Interviewer: What chemical problem does this site on the Mycobacteriales chaperone modulator CbpM pose?

Designer: It is a leucine-rich helical surface interrupted by charged side chains, so a binder must cover greasy patches while accommodating polar neighbours. Every structure and binding outcome here is computed, not measured.

Interviewer: The target sequence is MTTDETGSRRYVLAVRTTDASGYPLVEIDAIATDSGLHPDLVVRLIALGAVEAAGGTRSAPLFPADTAARLARIVRLRRDLGLNYAGALLATDLLSRIEALEDILEGLDALPARPASPARPTSSVGIVIRRRR

The starting minibinder, 91 residues long, is HKKSYSNREFLVEMIEMLLEFLLKLLRMSNAEDTSTPTSVARRFLDEFEDAFKENEDDISEKVRKLAREDKDTLEDIFRKFLKYNKKDLKD

Predicted starting complex, target first:
């Protein structure tokens, strides 16, 4: 590792293969296998900006480990909501923002004890009825 | 403290605005709404800014920072959506 800079020669410069937390990045074929999507669709979704490469090389890009789950969600939302892929990607990002805001809101409400949610809307509709304010 | 109640009301309003936009997207996708994507995105961002300005003095700095970051994120999301929606989506 260190010390032997003579190394006679060659350590190939390491390509990034882990994320900042040390978890392995994944290649497209693994994403396709884990998501159940055809590799061609995985490539199309990546080109649409559904996820960005986090390592690897230009010819062999590597992606975050949760990419298969994210792409499967996009495809499911397209199917279930009748959207095109651009719409499904947008819907996925909007739902992620809503979930993040709900987590923050829950933290504000969850001081000493976590209260039950007495008036939650049904999950099948996904619409929250609230007074305008 | 007094700001915790206003913080909650503002976050609820942000969530409601995002849900209303998602429903608008679905109506446009089903041809039930003839609005253009650009006009819908611009109106949504304007409404978001208006809600922020109405609550700016009554929410905490942490929530103000969250709202500004969220607006920037939403602008990027809309920019991608408008760029991709101009392509043929049938392939």
């Amino acid at each position: 590792m260190t010390t032997d800079e003579t190394g006679s020669r060659r350590y190939v410069l390491a390509v990034r293969t882990t994320d900042a937390s040390g978890y392995p990045l994944v290649e497209i074929d693994a994403i396709a296998t884990d998501s159940g999507l055809h590799p061609d669709l995985v490539v199309r979704l990546i080109a649409l900006g559904a996820v960005e490469a986090a390592g690897g090389t230009r010819s062999a890009p590597l992606f975050p480990a949760d990419t298969a789950a994210r792409l499967a969600r996009i495809v499911r939302l397209r199917r279930d909501l009748g959207l095109n892929y651009a719409g499904a990607l947008l819907a996925t990002d909007l739902l992620s923002r809503i979930e993040a805001l709900e987590d923050i809101l829950e933290g504000l409400d969850a001081l000493p004890a976590r209260p039950a949610s007495p008036a939650r809307p049904t999950s099948s509709v996904g619409i929250v009825i609230r007074r305008r304010r | 403290h007094k700001k915790s109640y206003s913080n909650r009301e503002f976050l609820v309003e942000m969530i409601e605005m995002l849900l209303e936009f998602l429903l608008k997207l679905l109506r446009m996708s089903n041809a039930e709404d003839t609005s253009t994507p650009t006009s819908v995105a611009r109106r949504f961002l304007d409404e978001f800014e208006d809600a922020f300005k109405e609550n700016e003095d009554d929410i905490s700095e942490k929530v103000r920072k969250l709202a500004r970051e969220d607006k920037d994120t939403l602008e990027d999301i809309f920019r991608k959506f408008l760029k991709y929606n101009k392509k043929d989506l049938k392939d």

The first mutant is E9->P/I77->V/F78->L. Binder E9 has no steady contact, while I77 and F78, in helix 3, touch target D93 and L90. Is it predicted to bind worse than the start?

Designer: Yes, far worse, with no reliable pose. Proline may disrupt helix 1 and the smaller side chains may loosen packing, but their effects cannot be separated.

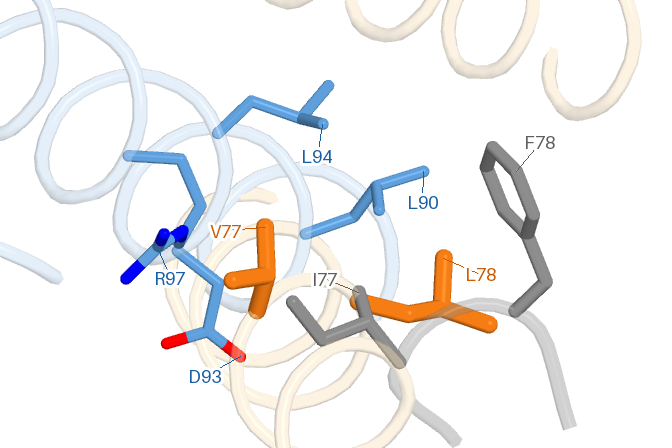
I77->V and F78->L laid onto the earlier pose near target L90, D93, L94 and R97, with old side chains gray, new ones orange and target residues blue. Only one of the repeated predictions is pictured each time, with dashes for its possible hydrogen bonds; the text counts only contacts that most of the models share.

Interviewer: What is I77->L alone likely to do to binding, at that contact with target D93?

Designer: Likely enhance it, making this mutant the incumbent. Leucine still meets D93, though binder Y84 loses target A86. Leucine's greater helix propensity may help; the contacts show no obvious gain.

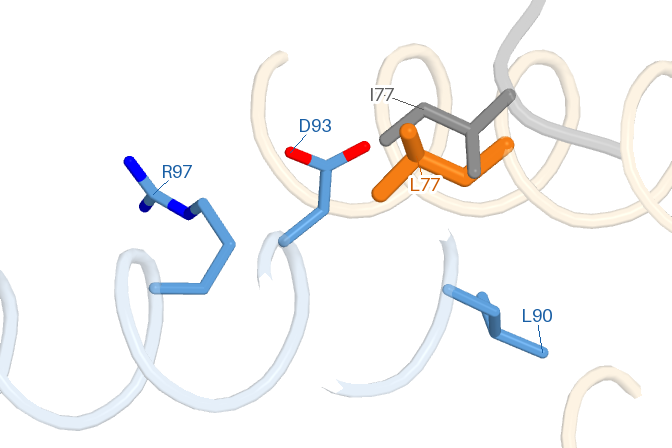
I77->L beside target L90, D93 and R97.

Interviewer: Take R8->M/F21->M/L22->N, in helix 1. Binder R8 touches target L105 and pairs with D109, F21 meets L90 and L94, and L22 meets A91 and L95. Is the predicted effect positive, negative or null?

Designer: Strongly negative, without a credible pose. Losing a salt bridge and putting an amide against hydrophobic residues are both plausible causes.

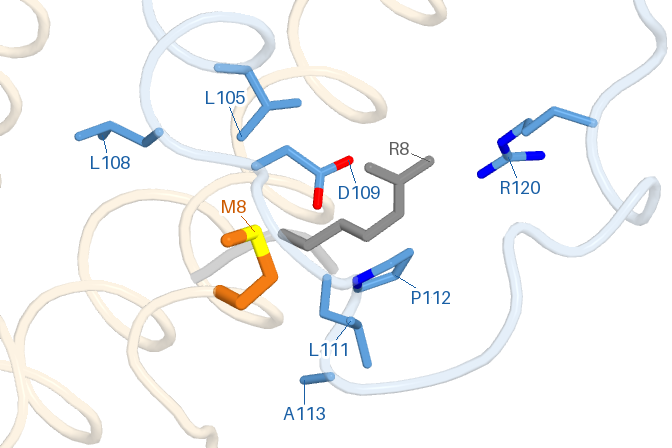
R8->M with target residues including L105, L108 and D109.

Interviewer: How does L11->F/L26->V/L89->Q fare? Binder L11 touches target L105 and L108, L26 touches L81 and L83, and the binder's loop residue L89 touches R44 and Y85.

Designer: Far worse, in the prediction, and its placement is uncertain. Phenylalanine may crowd, valine fall short, or glutamine weaken a greasy contact; none is tested alone.

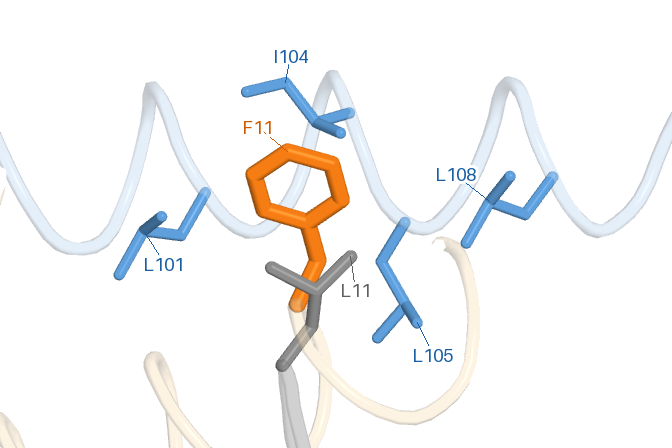
L11->F laid onto the earlier pose near target L101, I104, L105 and L108.

Interviewer: Binder E16 has no steady target contact. After E16->T, is binding more or less avid?

Designer: Much less, the model suggests, with no dependable pose. Contacts don't explain it, though threonine's branching could destabilize helix 1.

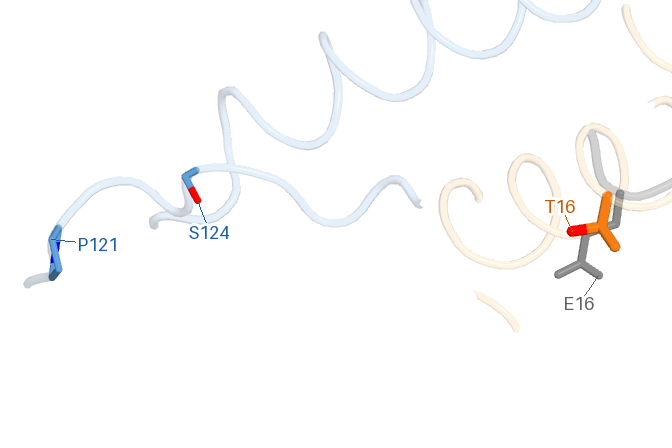
E16->T near target P121 and S124.

Interviewer: Binder S29 hydrogen-bonds to the backbone of target G82. Is S29->D tolerated?

Designer: No, predicted affinity drops. Aspartate only grazes G82, and binder D88 loses its contacts with target N84 and Y85. Serine probably donates a hydrogen bond that a carboxylate cannot.

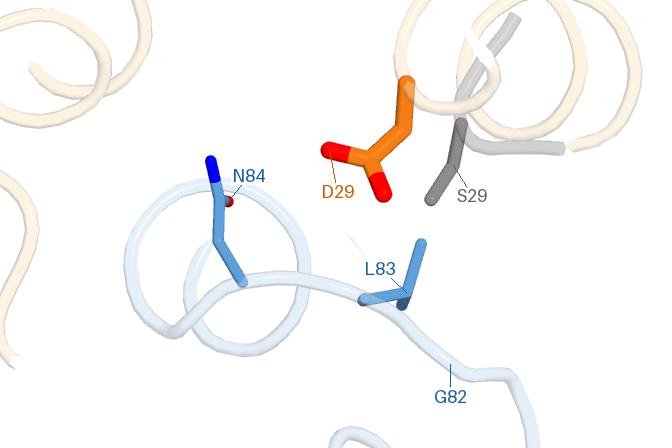
S29->D beside target G82, L83 and N84.

Interviewer: Binder L19 rests against target I98 and I127. Is L19->E predicted to be worse than the incumbent?

Designer: No, about equivalent, so it isn't kept. Glutamate touches target I98 and V128 and pairs with R132, but sits near the like-charged E102. Attraction and repulsion may cancel.

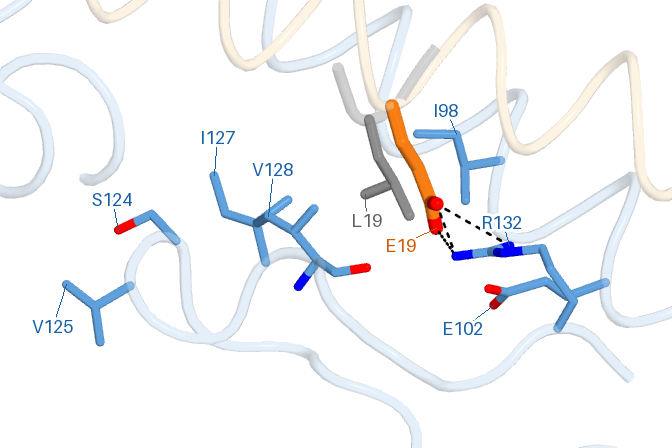
L19->E with target residues including I98, E102, V128 and R132.

Interviewer: What is F78->S likely to do, where the binder's ring meets target L90?

Designer: Likely diminish binding sharply. Serine makes no steady contact, the pose shifts, and binder L77 now meets L90. This position seems to need hydrophobic bulk.

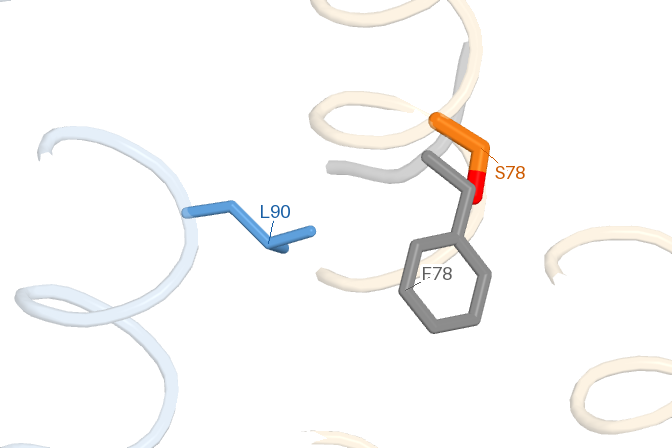
F78->S beside target L90.

Interviewer: Binder L26 lies against target L81 and L83. Which way does L26->I move predicted affinity?

Designer: Upward, and it joins L77 in the incumbent. Isoleucine keeps only L81, so a better shape fit is possible, but the contacts don't account for the gain.

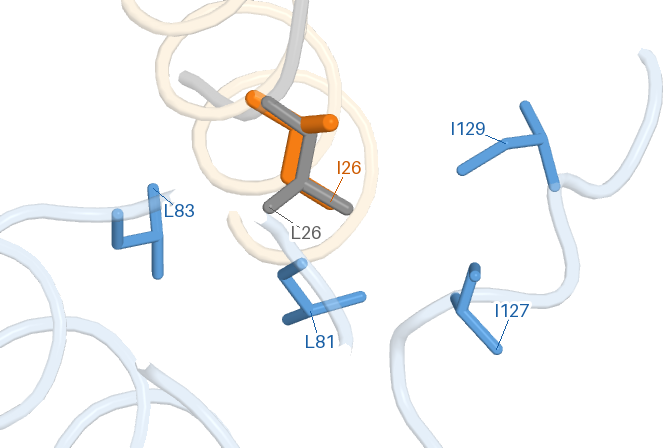
L26->I among target L81, L83, I127 and I129.

Interviewer: How does Y5->K fare, at a binder position without steady target contact?

Designer: About equally in the model, so the incumbent stands. Lysine makes no lasting contact either, presumably lying outside the interface.

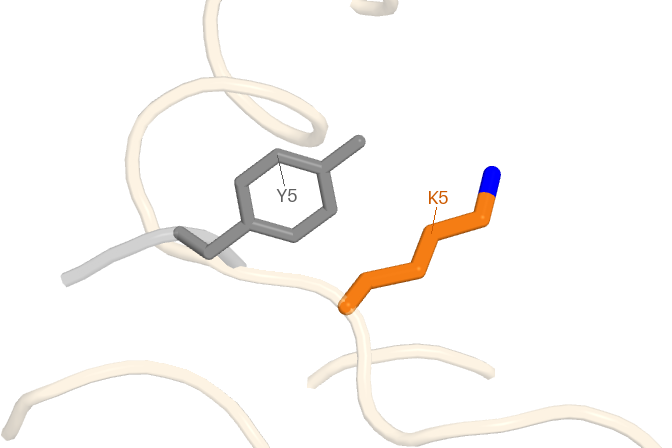
Y5->K, with the old binder laid onto the new pose and no target residue close enough to draw.

Interviewer: Binder L18 touches target R97 and I98. Does L18->M bind more or less avidly?

Designer: Apparently neither; predicted binding is about unchanged, and leucine stays. Methionine also reaches target L94 and L101, but ordering its flexible chain may offset that reach.

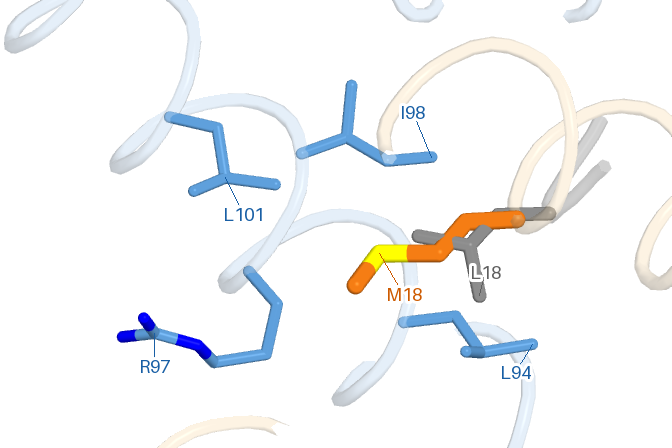
L18->M among target L94, R97, I98 and L101.

Interviewer: Binder N85 hydrogen-bonds to target N84. Is N85->R tolerated?

Designer: No, predicted affinity falls steeply and no trustworthy pose emerges. Arginine may be too long for that close polar pairing.

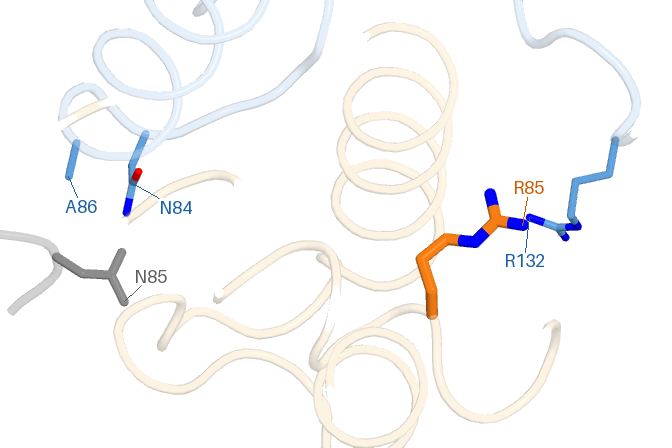
N85->R laid onto the earlier pose near target N84, A86 and R132.

Interviewer: Consider L11->I/D70->T/Y84->R. Binder L11 now touches target L105, D70 forms a salt bridge with R97, and Y84 touches L48. Is this mutant predicted to be worse?

Designer: No, better, and all three substitutions enter the incumbent. Binder I11 adds target L101, and T70 lies against R97 and hydrogen-bonds to it. Binder R84 hydrogen-bonds to the backbone of target L48 and G49 while touching A86 and L89. These gains may outweigh the lost salt bridge and binder D88's lost contacts with target Y85 and A86, but no single substitution can take the credit.

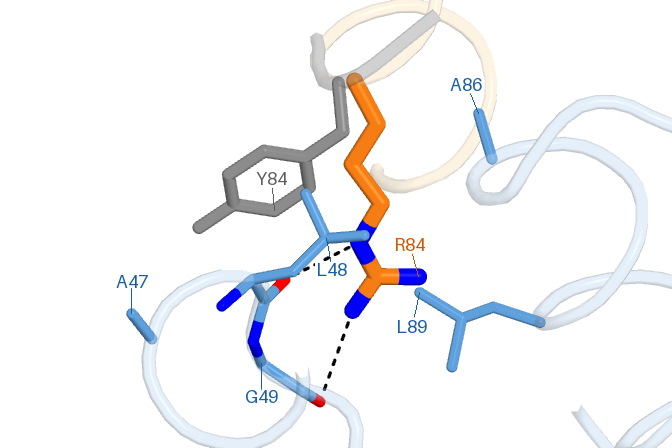
Y84->R beside target A47, L48, G49, A86 and L89.

Interviewer: Binder F21 now touches target L94. What is F21->M likely to do by itself?

Designer: Likely little, and it isn't retained. Methionine keeps L94, and binder L25 gains target A91. The ring seems dispensable, which hints that the earlier triple mutant suffered from its other substitutions.

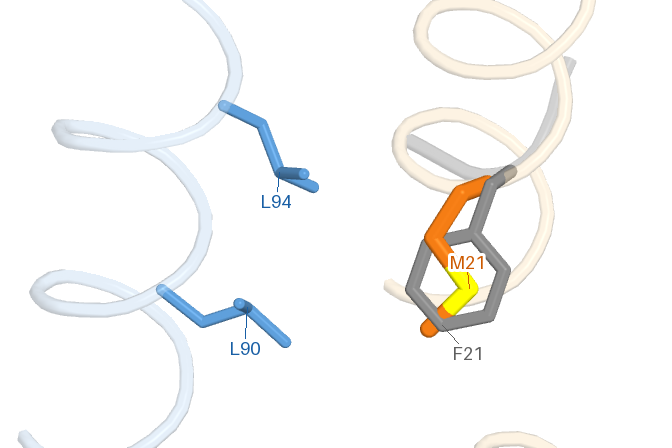
F21->M beside target L90 and L94.

Interviewer: Is the predicted effect of R8->K positive, negative or null, given binder R8's contact with target L105 and salt bridge to D109?

Designer: Essentially null, so arginine stays. Lysine preserves both and adds target L108. Either long, positive side chain appears to serve.

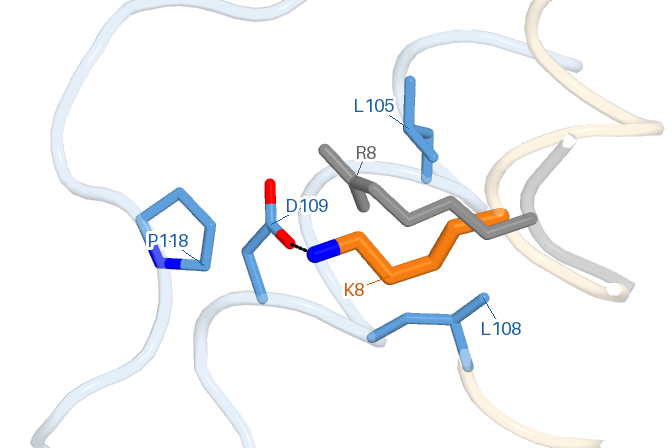
R8->K near target L105, L108, D109 and P118.

Interviewer: How does L66->R/L77->A/F78->P fare? Binder L66 touches target L101 and I104, L77 touches L90 and D93, and F78 touches L90.

Designer: Far worse, by prediction. The pose moves, arginine just brushes I104, and neither alanine nor proline holds a steady contact. Binder T70 also loses its hydrogen bond to target R97. Helix 3 probably loses its hydrophobic grip, and proline may distort it.

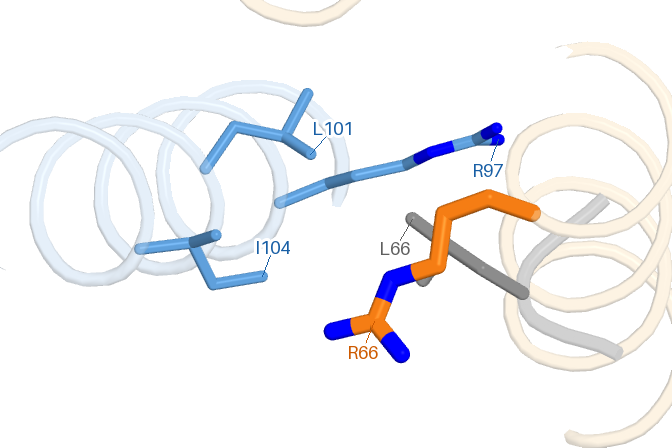
L66->R near target R97, L101 and I104.

Interviewer: Binder V12 meets target L105. After V12->A, is binding more or less avid?

Designer: The prediction looks much the same, and valine remains. Alanine scarcely reaches L105, but binder R8 and I11 may cover it adequately.

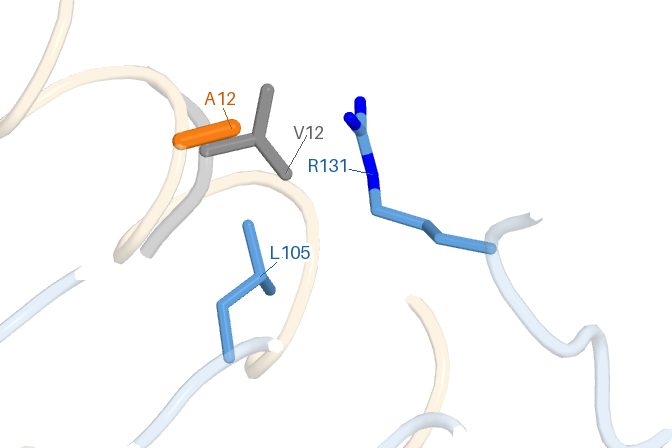
V12->A near target L105 and R131.

Interviewer: Binder L74 only skims target L94. Is L74->I tolerated?

Designer: Yes, with predicted affinity about unchanged, so it isn't adopted. Isoleucine skims L94 too, and small gains and losses elsewhere seem to balance.

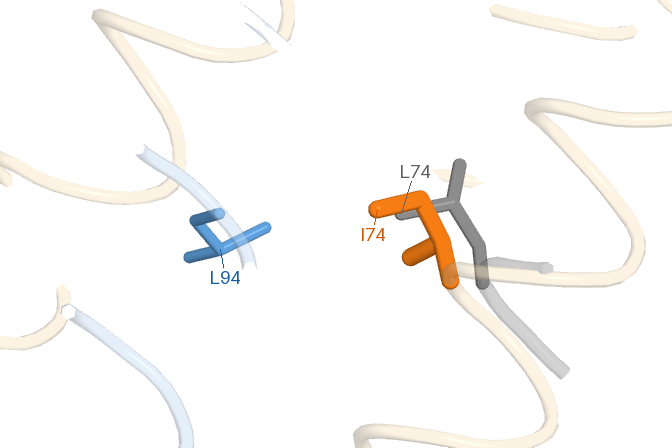
L74->I beside target L94.

Interviewer: Which design comes out best overall?

Designer: The one carrying L11->I/L26->I/D70->T/I77->L/Y84->R, which has a confident modelled interface and is predicted to bind far better than the start.

Its sequence is HKKSYSNREFIVEMIEMLLEFLLKLIRMSNAEDTSTPTSVARRFLDEFEDAFKENEDDISEKVRKLARETKDTLEDLFRKFLKRNKKDLKD

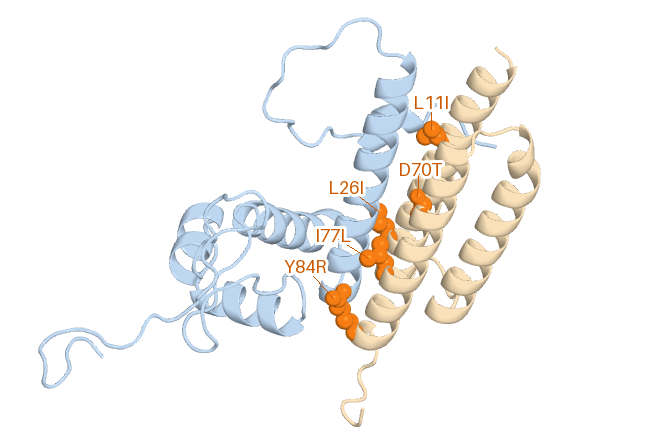
The final complex, target pale blue and binder pale orange, with side chains that differ from the start as orange spheres.

Interviewer: So what does this target want from a binder?

Designer: The predictions favor two helices with a largely hydrophobic face. In helix 1, binder I11, M14, I15, L18, F21, L22, L25 and I26 cover the target from L105 back to L81. In helix 3, binder L66 meets target L101 and I104, while L77, F78 and F81 gather around L90. Leucine is preferred to isoleucine at binder position 77, and the reverse at 26.

Among polar contacts, they favor serine at binder 29 for the target G82 backbone and asparagine at binder 85 for target N84, with arginine or lysine at binder 8 facing target D109. Binder T70 and R84 are supported only together with I11. Binder positions 5, 12, 18, 19, 21 and 74 each accept the lone substitution tried, without gain.

They disfavor shrinking binder F78 to serine, aspartate at 29, arginine at 85 and, less explicably, threonine at 16. Helical prolines and polar replacements for packed leucines such as binder L22 and L66 also look risky, though that evidence comes only from combined substitutions.